Tuning a nanobody against a flavodoxin family protein

An asparagine on one of the target's helices stands out at this site, because two loops of the starting nanobody hydrogen-bond to it through their backbones. The target is a flavodoxin family protein from the TACK group. All structures here are models, and every binding effect is predicted from them rather than measured.

Target sequence: MKILIVYYSRSGMNEKLAKVLQENLGCEMEKIEEFEDRRGMLGFIKSGMQSVLKKRTEIKPTKYDPAYYDIVIVVSPIWAGFIPPPMRTYLYNFREKFRRLAYASVSYSGYGNSKVLSDLEHLILKKVESHLLLKENEVKSSLYHDKVGYFLENLKKLE

Starting nanobody: EVQLVESGGGLVQPGGSLRLSCAASGFEIGLFFMSWVRQAPGKGLEWVSYIGITRGSINYADSVKGRFTISRDNSKNTLYLQMNSLRAEDTASYYCARRNFFSGTASVWGQGTLVTVSS

Here is the predicted structure of the unmutated complex.
């Protein structure tokens, strides 16, 4: 089974999660990079507003074509219950090329976990095969290790 | 930098016990499939035990079942092998390894620690 990880991260928490998954899976990984300045209070407000409005913001060119992979694992934060704008651009641009898709995220409070899966599925018009939804406080505990383990086991069952 | 360092090997009499340790750095040990592998003098590698990410993902080679116990302490980032009722055939260099979840191949190895079981 050929796997691609595609991630977007601001604080580094979702980058850390993406790297753990990559090291367990031995797969290729794509970083989504954007041009937007999201620093400070104005950046925080812009990020929430753009996410609620389902905006797609410009991203830098990507290296890997998702059509060549059996499953793509999308790793991103959840902003105001929605996929962040740079990841939304990627998903929209390649929405007809995904075979199967899984979603993983570290969010601050778990707010919007149920909404984000629906947002993602409506965007790509496919079911998400598996998901891993973590809170930041769980990452600081050994309890999140089992969640990572079960996610990896579920991916292996798709073989 | 990702590293595994084994310790706790030595000389022990048949029937004795040893506890091996494998200290991990550069990654969280509880997020990975981990194993003990041994190599007896003049022999190939022999799988001993593994511990997966989820609880209940512990397995042993038939030759060591009931005598050896694999465990980890995530707060110390350390893997253990408790070896009881040691036999001469347990004489080997013992290695810990981090394994790729999908392929099962070792991605990171320690340097090994020698266990000698002899009168």
């Amino acid at each position: 089974m050929k796997i691609l990880i595609v991630y977007y991260s601001r604080s580094g928490m979702n980058e850390k999660l993406a790297k753990v998954l990559q090291e367990n899976l031995g797969c290729e990984m794509e970083k989504i990079e954007e041009f937007e300045d999201r620093r400070g209070m104005l950046g925080f407000i812009k990020s929430g507003m753009q996410s609620v409005l389902k905006k797609r913001t410009e991203i830098k060119p990507t290296k890997y074509d998702p059509a060549y992979y059996d499953i793509v694992i999308v790793v991103s934060p959840i902003w105001a219950g929605f996929i962040p704008p740079p990841m939304r651009t990627y998903l929209y641009n390649f929405r007809e090329k995904f075979r199967r898709l899984a979603y993983a995220s570290v969010s601050y409070s778990g707010y919007g976990n149920s909404k984000v899966l629906s947002d993602l599925e409506h965007l790509i018009l496919k079911k998400v095969e598996s998901h891993l939804l973590l809170k930041e406080n769980e990452v600081k505990s050994s309890l999140y290790h089992d969640k990572v383990g079960y996610f990896l086991e579920n991916l292996k069952k798709l073989e | 930098e990702v590293q595994l360092v084994e310790s706790g090997g030595g000389l022990v009499q048949p029937g004795g016990s040893l506890r091996l340790s494998c200290a991990a750095s550069g990654f969280e040990i509880g997020l990975f499939f981990m194993s003990w592998v041994r190599q007896a003098p003049g022999k190939g590698l022999e799988w001993v035990s593994y511990i997966g990410i989820t609880r209940g993902s512990i397995n042993y080679a038939d030759s060591v079942k009931g005598r050896f116990t694999i465990s980890r302490d995530n707060s110390k980032n350390t893997l253990y092998l408790q070896m009881n009722s040691l036999r001469a055939e347990d004489t080997a260099s013992y290695y810990c390894a981090r394994r790729n979840f999908f392929s099962g191949t070792a991605s990171v190895w320690g340097q090994g620690t020698l266990v000698t079981v002899s009168s």

Residues are numbered sequentially along each chain, not by an antibody scheme. The asparagine is the target's N24, and its partners are the binder's L31 in CDR1 and F101 in CDR3. CDR2 lies against a second helical stretch, around the target's G149 and E153. Each round makes one or more swaps in the binder and compares the result with the baseline, the best design so far.

Q: What happens with F102L, in CDR3?

A: Computed binding goes up, and this design becomes the baseline. The phenylalanine lies against the target's M1, I3, L25, L155 and K156, while leucine keeps only M1, L25 and K156. The binder's N100 gains a hydrogen bond to the target's L25 backbone, and the binder's E28 loses its salt bridge with K16. A smaller hydrophobic side chain may let the loop settle more comfortably, despite touching less.

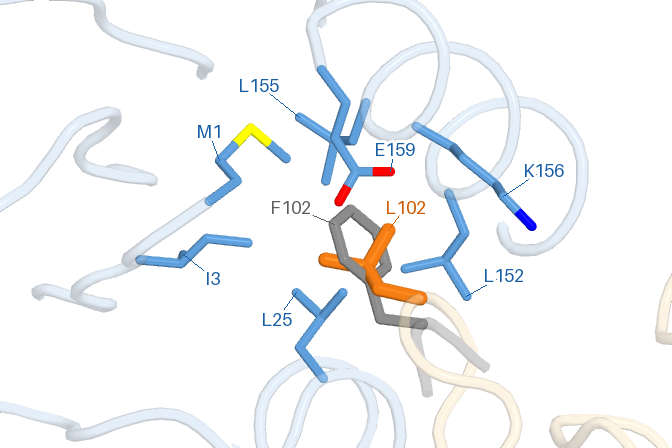
F102L near the target's M1, I3, L25 and K156, with the old side chain gray, the new one orange and target residues blue. These views use one predicted model apiece and draw its polar contacts as dashes; only those that persist from model to model count as bonds in the text.

Q: How does L31F fare in CDR1?

A: It sends computed binding sharply down. Both side chains meet the target's V20, Y144, H145 and V148, and the backbone hydrogen bond to N24 remains. The contacts alone do not explain the drop, though this largely hydrophobic spot may be too tight for a rigid ring.

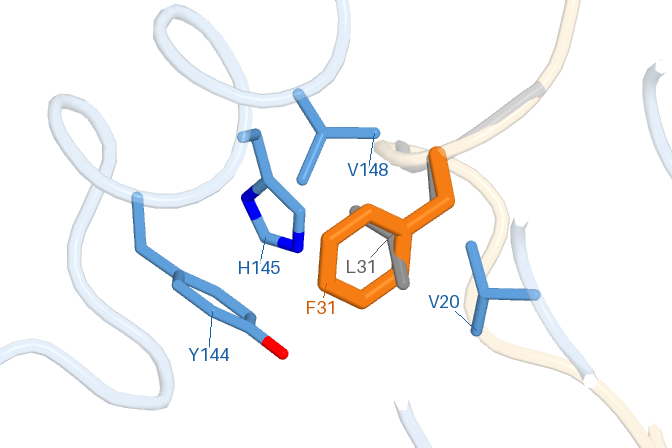
L31F among the target's V20, Y144, H145 and V148.

Q: What about I53F in CDR2 together with L102I in CDR3?

A: Computed binding goes down. The new ring at 53 reaches beyond the target's G149 to L152 and E153, but the neighboring binder residue T54 loses its contact with G149 and its hydrogen bond to E153. Isoleucine at 102 holds only the target's L25, and the binder's N100 loses its hydrogen bond there. The binder's E28 regains its salt bridge. Either swap could be responsible for the decline.

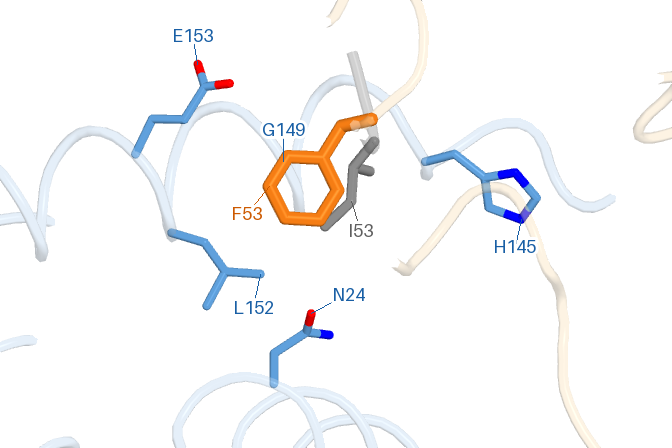
I53F beside the target's G149, L152 and E153.

Q: Suppose the swaps are T54M in CDR2 and R98Y in CDR3?

A: Computed binding goes down steeply. In the baseline, threonine rests on the target's G149 and Y150 and hydrogen-bonds to E153, while arginine forms a salt bridge with E23. Methionine cannot replace that hydroxyl, nor tyrosine that charge. The variant has no reliable modeled placement, so its contacts cannot be read and the blame cannot be divided.

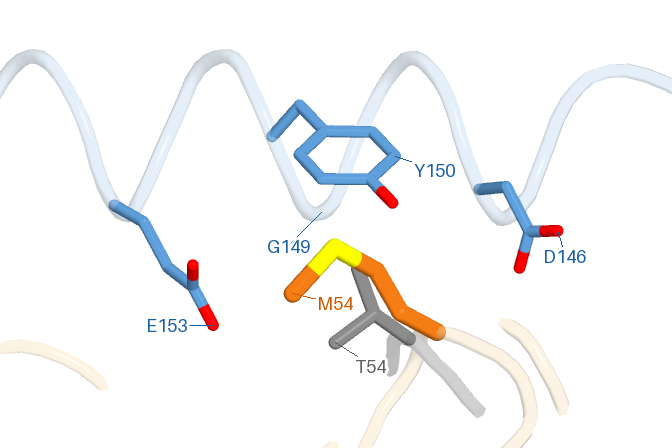
T54M with the target's D146, G149, Y150 and E153.

Q: What follows from S57K in CDR2 plus R98H?

A: The pair takes computed binding a long way down. Lysine, like serine before it, only grazes the target's E153. Histidine, shorter than arginine and mostly uncharged, gives up the salt bridge and scarcely reaches the target's E23. That loss is the likelier cause, though it is not tested alone, and the return of the binder's E28 salt bridge does not make up for it.

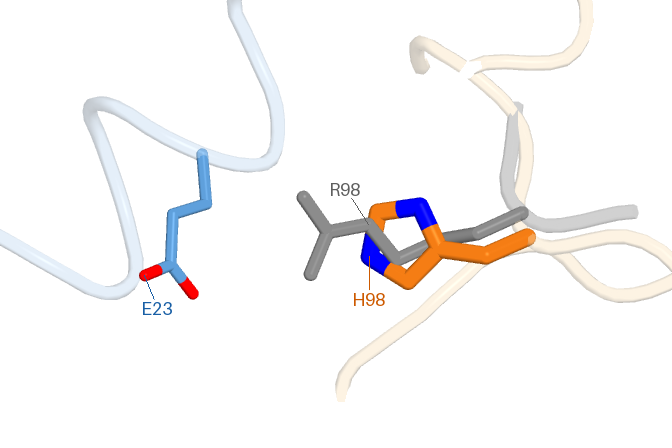
R98H opposite the target's E23.

Q: And F33Y, in CDR1?

A: Computed binding holds about level, and the baseline stays. Either ring only brushes the target's N24, so the added hydroxyl apparently finds nothing useful to do. The binder's E28 again pairs with K16, a bridge that comes and goes with swaps elsewhere and is a poor guide to outcomes.

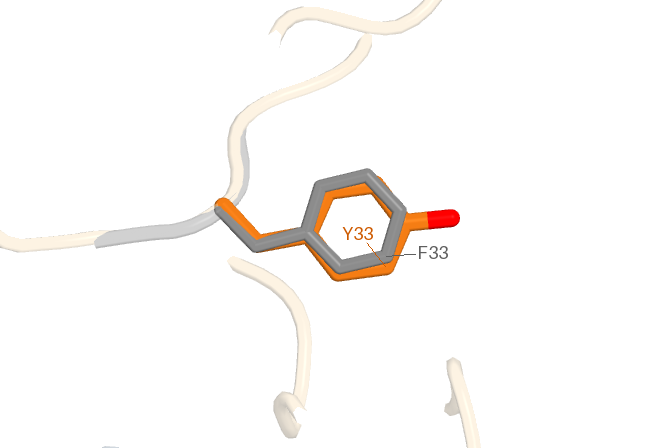
F33Y, with no target residue near enough to be drawn.

Q: How do F101L and L102Y work as neighbors in CDR3?

A: Down goes computed binding, by a large margin. Leucine at 101 keeps the backbone hydrogen bond to the target's N24 and the contact with L152, but loses the ring's packing against N24, E153 and K156. Tyrosine at 102 adds contact with the target's I3 and a hydrogen bond to the K156 backbone, while the binder's N100 loses its bond to L25. Less coverage at 101 and renewed bulk at 102 may both cost something.

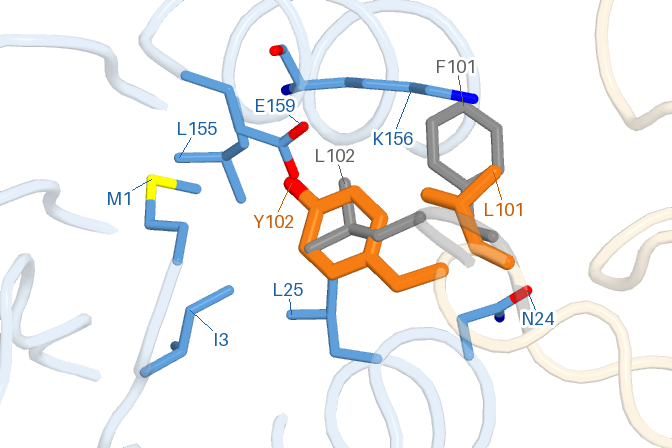
L102Y and F101L near the target's M1, I3, N24, L25 and K156.

Q: What does R99P do in CDR3?

A: Computed binding goes down. Neither residue makes a lasting contact with the target, so the interface offers no direct explanation. Proline restricts the backbone and might disturb the loop that positions the binder's R98 and F101.

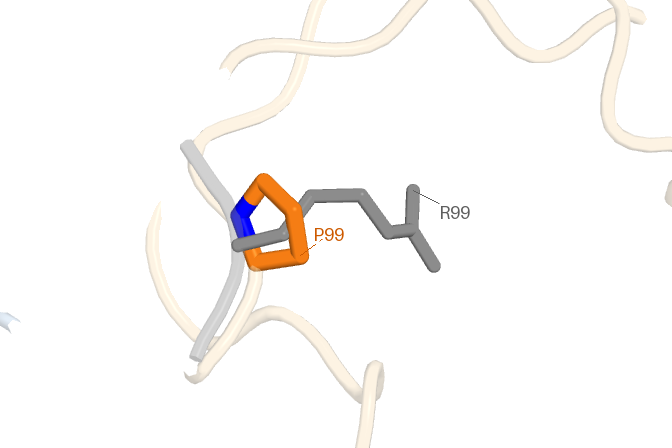
R99P, with no target residue within drawing range.

Q: What comes of G30H in CDR1 with N100Q in CDR3?

A: With these two, computed binding goes down. Histidine leans on the target's H145, which glycine hardly reaches. Glutamine, one carbon longer than asparagine, loses the hydrogen bond to the target's L25 backbone and merely skims E23, N24 and G26. Either that trade or the loss of glycine's flexibility could be the cause.

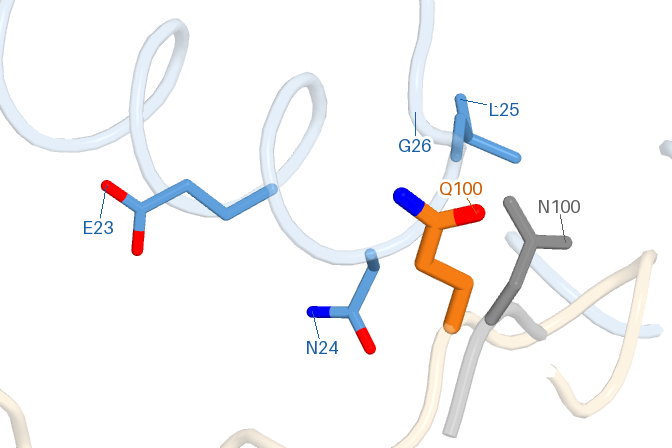
N100Q by the target's E23, N24, L25 and G26.

Q: How does the design respond to F32Q in CDR1?

A: Its computed binding goes down. The ring covers the target's E23 and N24, whereas glutamine offers a hydrogen bond to E23. The binder's R98 also loses its salt bridge to that glutamate. The new polar contact seems a poor exchange for the packing and the charge pair.

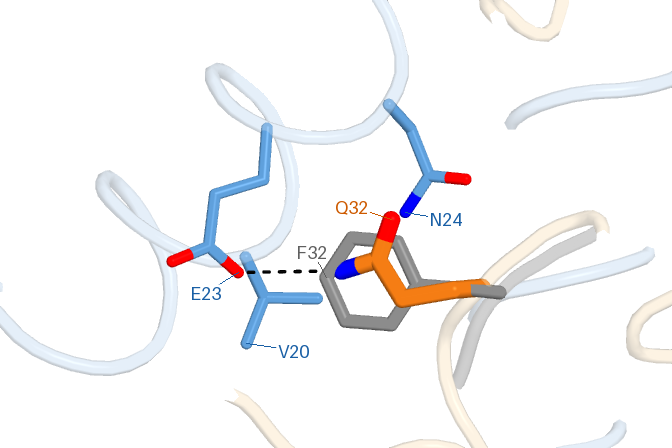
F32Q next to the target's V20, E23 and N24.

Q: What is the effect of E28W, also in CDR1?

A: Computed binding goes far down. In this baseline the glutamate only lightly touches the target's Y144 and H145, and tryptophan finds no stable contact. So small a change in contacts hardly explains the drop, but tryptophan does rule out the salt bridge with the target's K16 seen in other models.

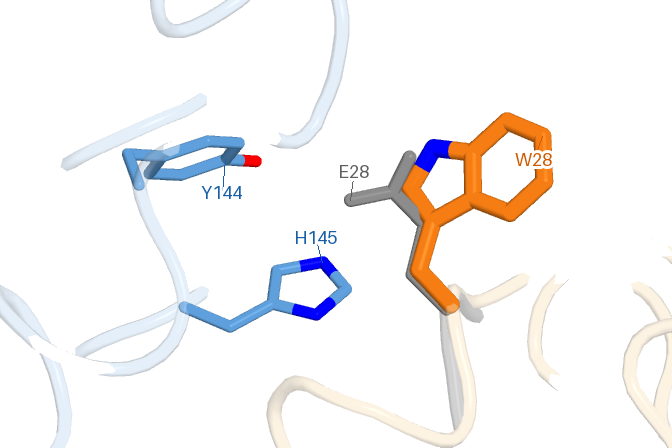
E28W near the target's Y144 and H145.

Q: What if CDR2 takes both T54P and S57T?

A: Computed binding goes up, and both swaps enter the baseline. Proline gives up the hydrogen bond to the target's E153 but nestles against D146, G149, Y150 and E153. Its compact ring may suit the flat helix surface that a glycine leaves. Position 57 goes from grazing E153 to no regular contact. The binder's E28 also bridges to K16, hydrogen-bonds to S142 and rests on Y144. Proline is the more plausible contributor, but is not tested alone.

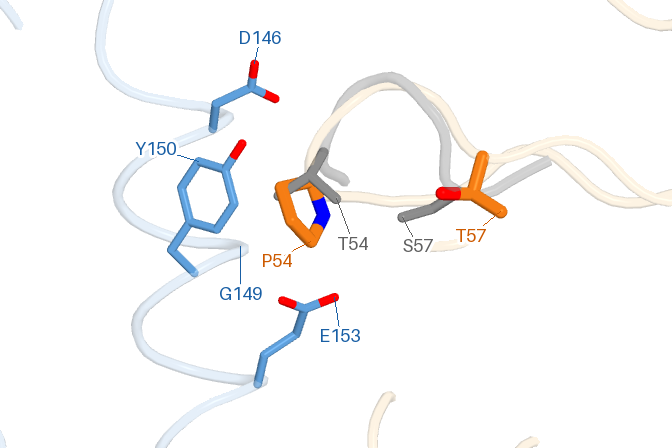
T54P and S57T, with the target's D146, G149, Y150 and E153.

Q: Where do I58T in CDR2 and N100Y in CDR3 lead?

A: They take computed binding up, and both are carried forward. Position 58 has no persistent target contact before or after. Tyrosine at 100 trades the hydrogen bond to the target's L25 backbone for packing on E23 and G26. A broad ring may suit this exposed helix end, though an indirect effect from 58 remains possible.

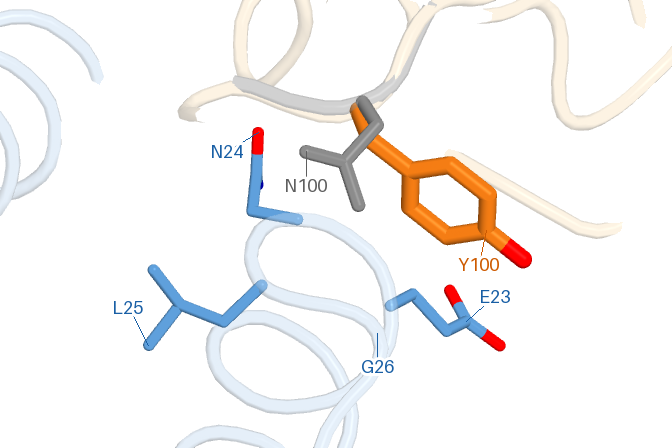
N100Y alongside the target's E23, N24, L25 and G26.

Q: What happens with F32V?

A: Computed binding goes down heavily. Valine barely reaches the target's E23 and N24, which the ring covers. The binder's I53, R98 and Y100 pick up some packing, but its E28 loses hydrogen bonds to the target's S142, Y144 and H145. Taken with F32Q, this suggests that the position needs the ring's size and shape, beyond simple hydrophobicity.

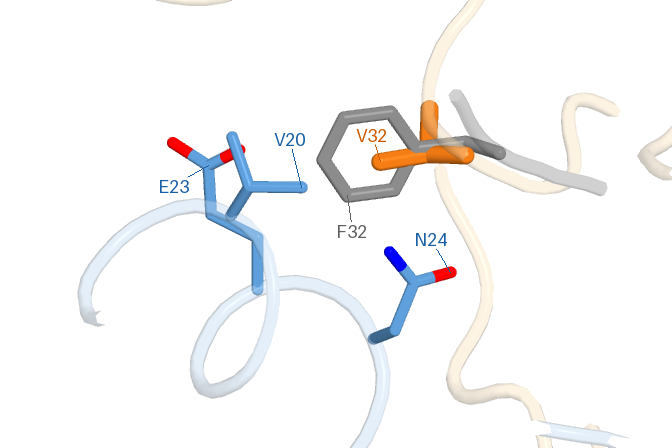
F32V facing the target's V20, E23 and N24.

Q: How about R55S in CDR2 with Y100P?

A: The result is a large step down in computed binding. Serine keeps the backbone hydrogen bond to the target's D146 and adds another bond to it, but loses arginine's packing on Y150 and salt bridge with E153. Proline at 100 touches the target's N24 instead of E23 and G26, and the binder's F101 and L102 gain backbone hydrogen bonds to N24. These extra bonds apparently cannot replace the two larger side chains, whose separate roles remain unresolved.

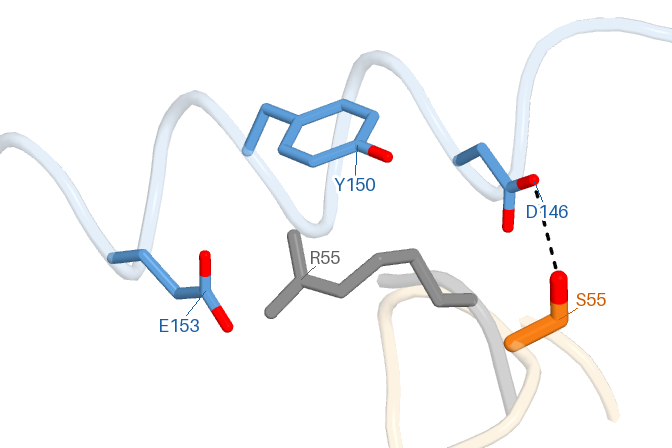
R55S near the target's D146, Y150 and E153.

Q: What do G30S in CDR1 and I53Y in CDR2 bring?

A: Computed binding goes down markedly. Serine presses on the target's H145 where glycine hardly touches it. Tyrosine extends from the target's G149 to V148 and L152 and hydrogen-bonds to N24, while the binder's L31 loses contact with V148. The ring may crowd that leucine, although the swap at 30 could also matter.

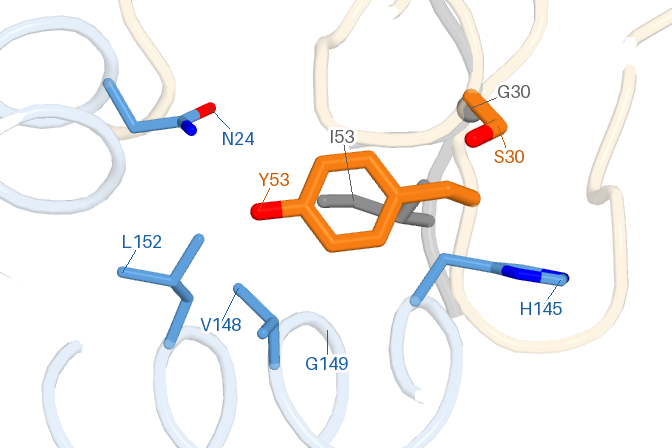
I53Y and G30S with the target's N24, H145, V148, G149 and L152.

The best design overall carries F102L, T54P, S57T, I58T and N100Y. Its computed binding is far above that of the starting nanobody, and its interface is modeled with confidence.

Final nanobody: EVQLVESGGGLVQPGGSLRLSCAASGFEIGLFFMSWVRQAPGKGLEWVSYIGIPRGTTNYADSVKGRFTISRDNSKNTLYLQMNSLRAEDTASYYCARRYFLSGTASVWGQGTLVTVSS

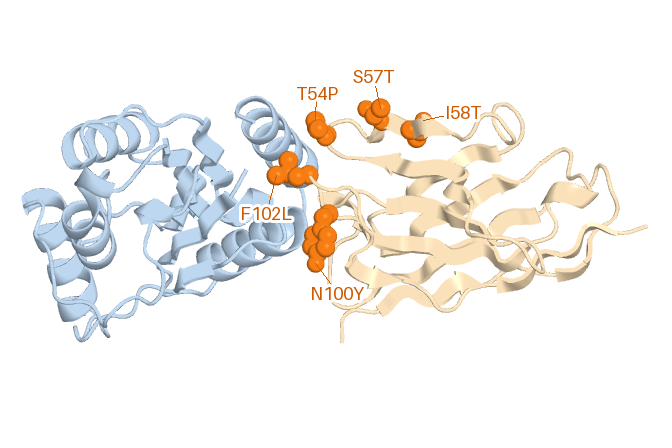
The whole final complex, with the target pale blue, the binder pale orange and side chains that differ from the start as orange spheres.

The predictions favor a binder that holds the target's N24 through the backbones of L31 and F101, with fitted hydrophobic side chains around it. On the binder, that means leucine at 31 against V20, Y144, H145 and V148, phenylalanine at 32 over E23 and N24, and leucine at 102 on L25 and K156. They also favor charge pairing, with the binder's E28 facing K16, R98 facing E23 and R55 facing E153. The evidence for those arginines comes from paired swaps, as does that for isoleucine at 53, proline at 54 and aromatic rings at 100 and 101.

The predictions argue against a ring at binder positions 28 or 31, a smaller or polar residue at 32, and proline at 99. Less certainly, they discourage rings at 53 and 102 and replacing glycine at 30. On this target, extra contacts often accompany weaker predicted binding, so judge a swap by what it displaces as well as by what it adds.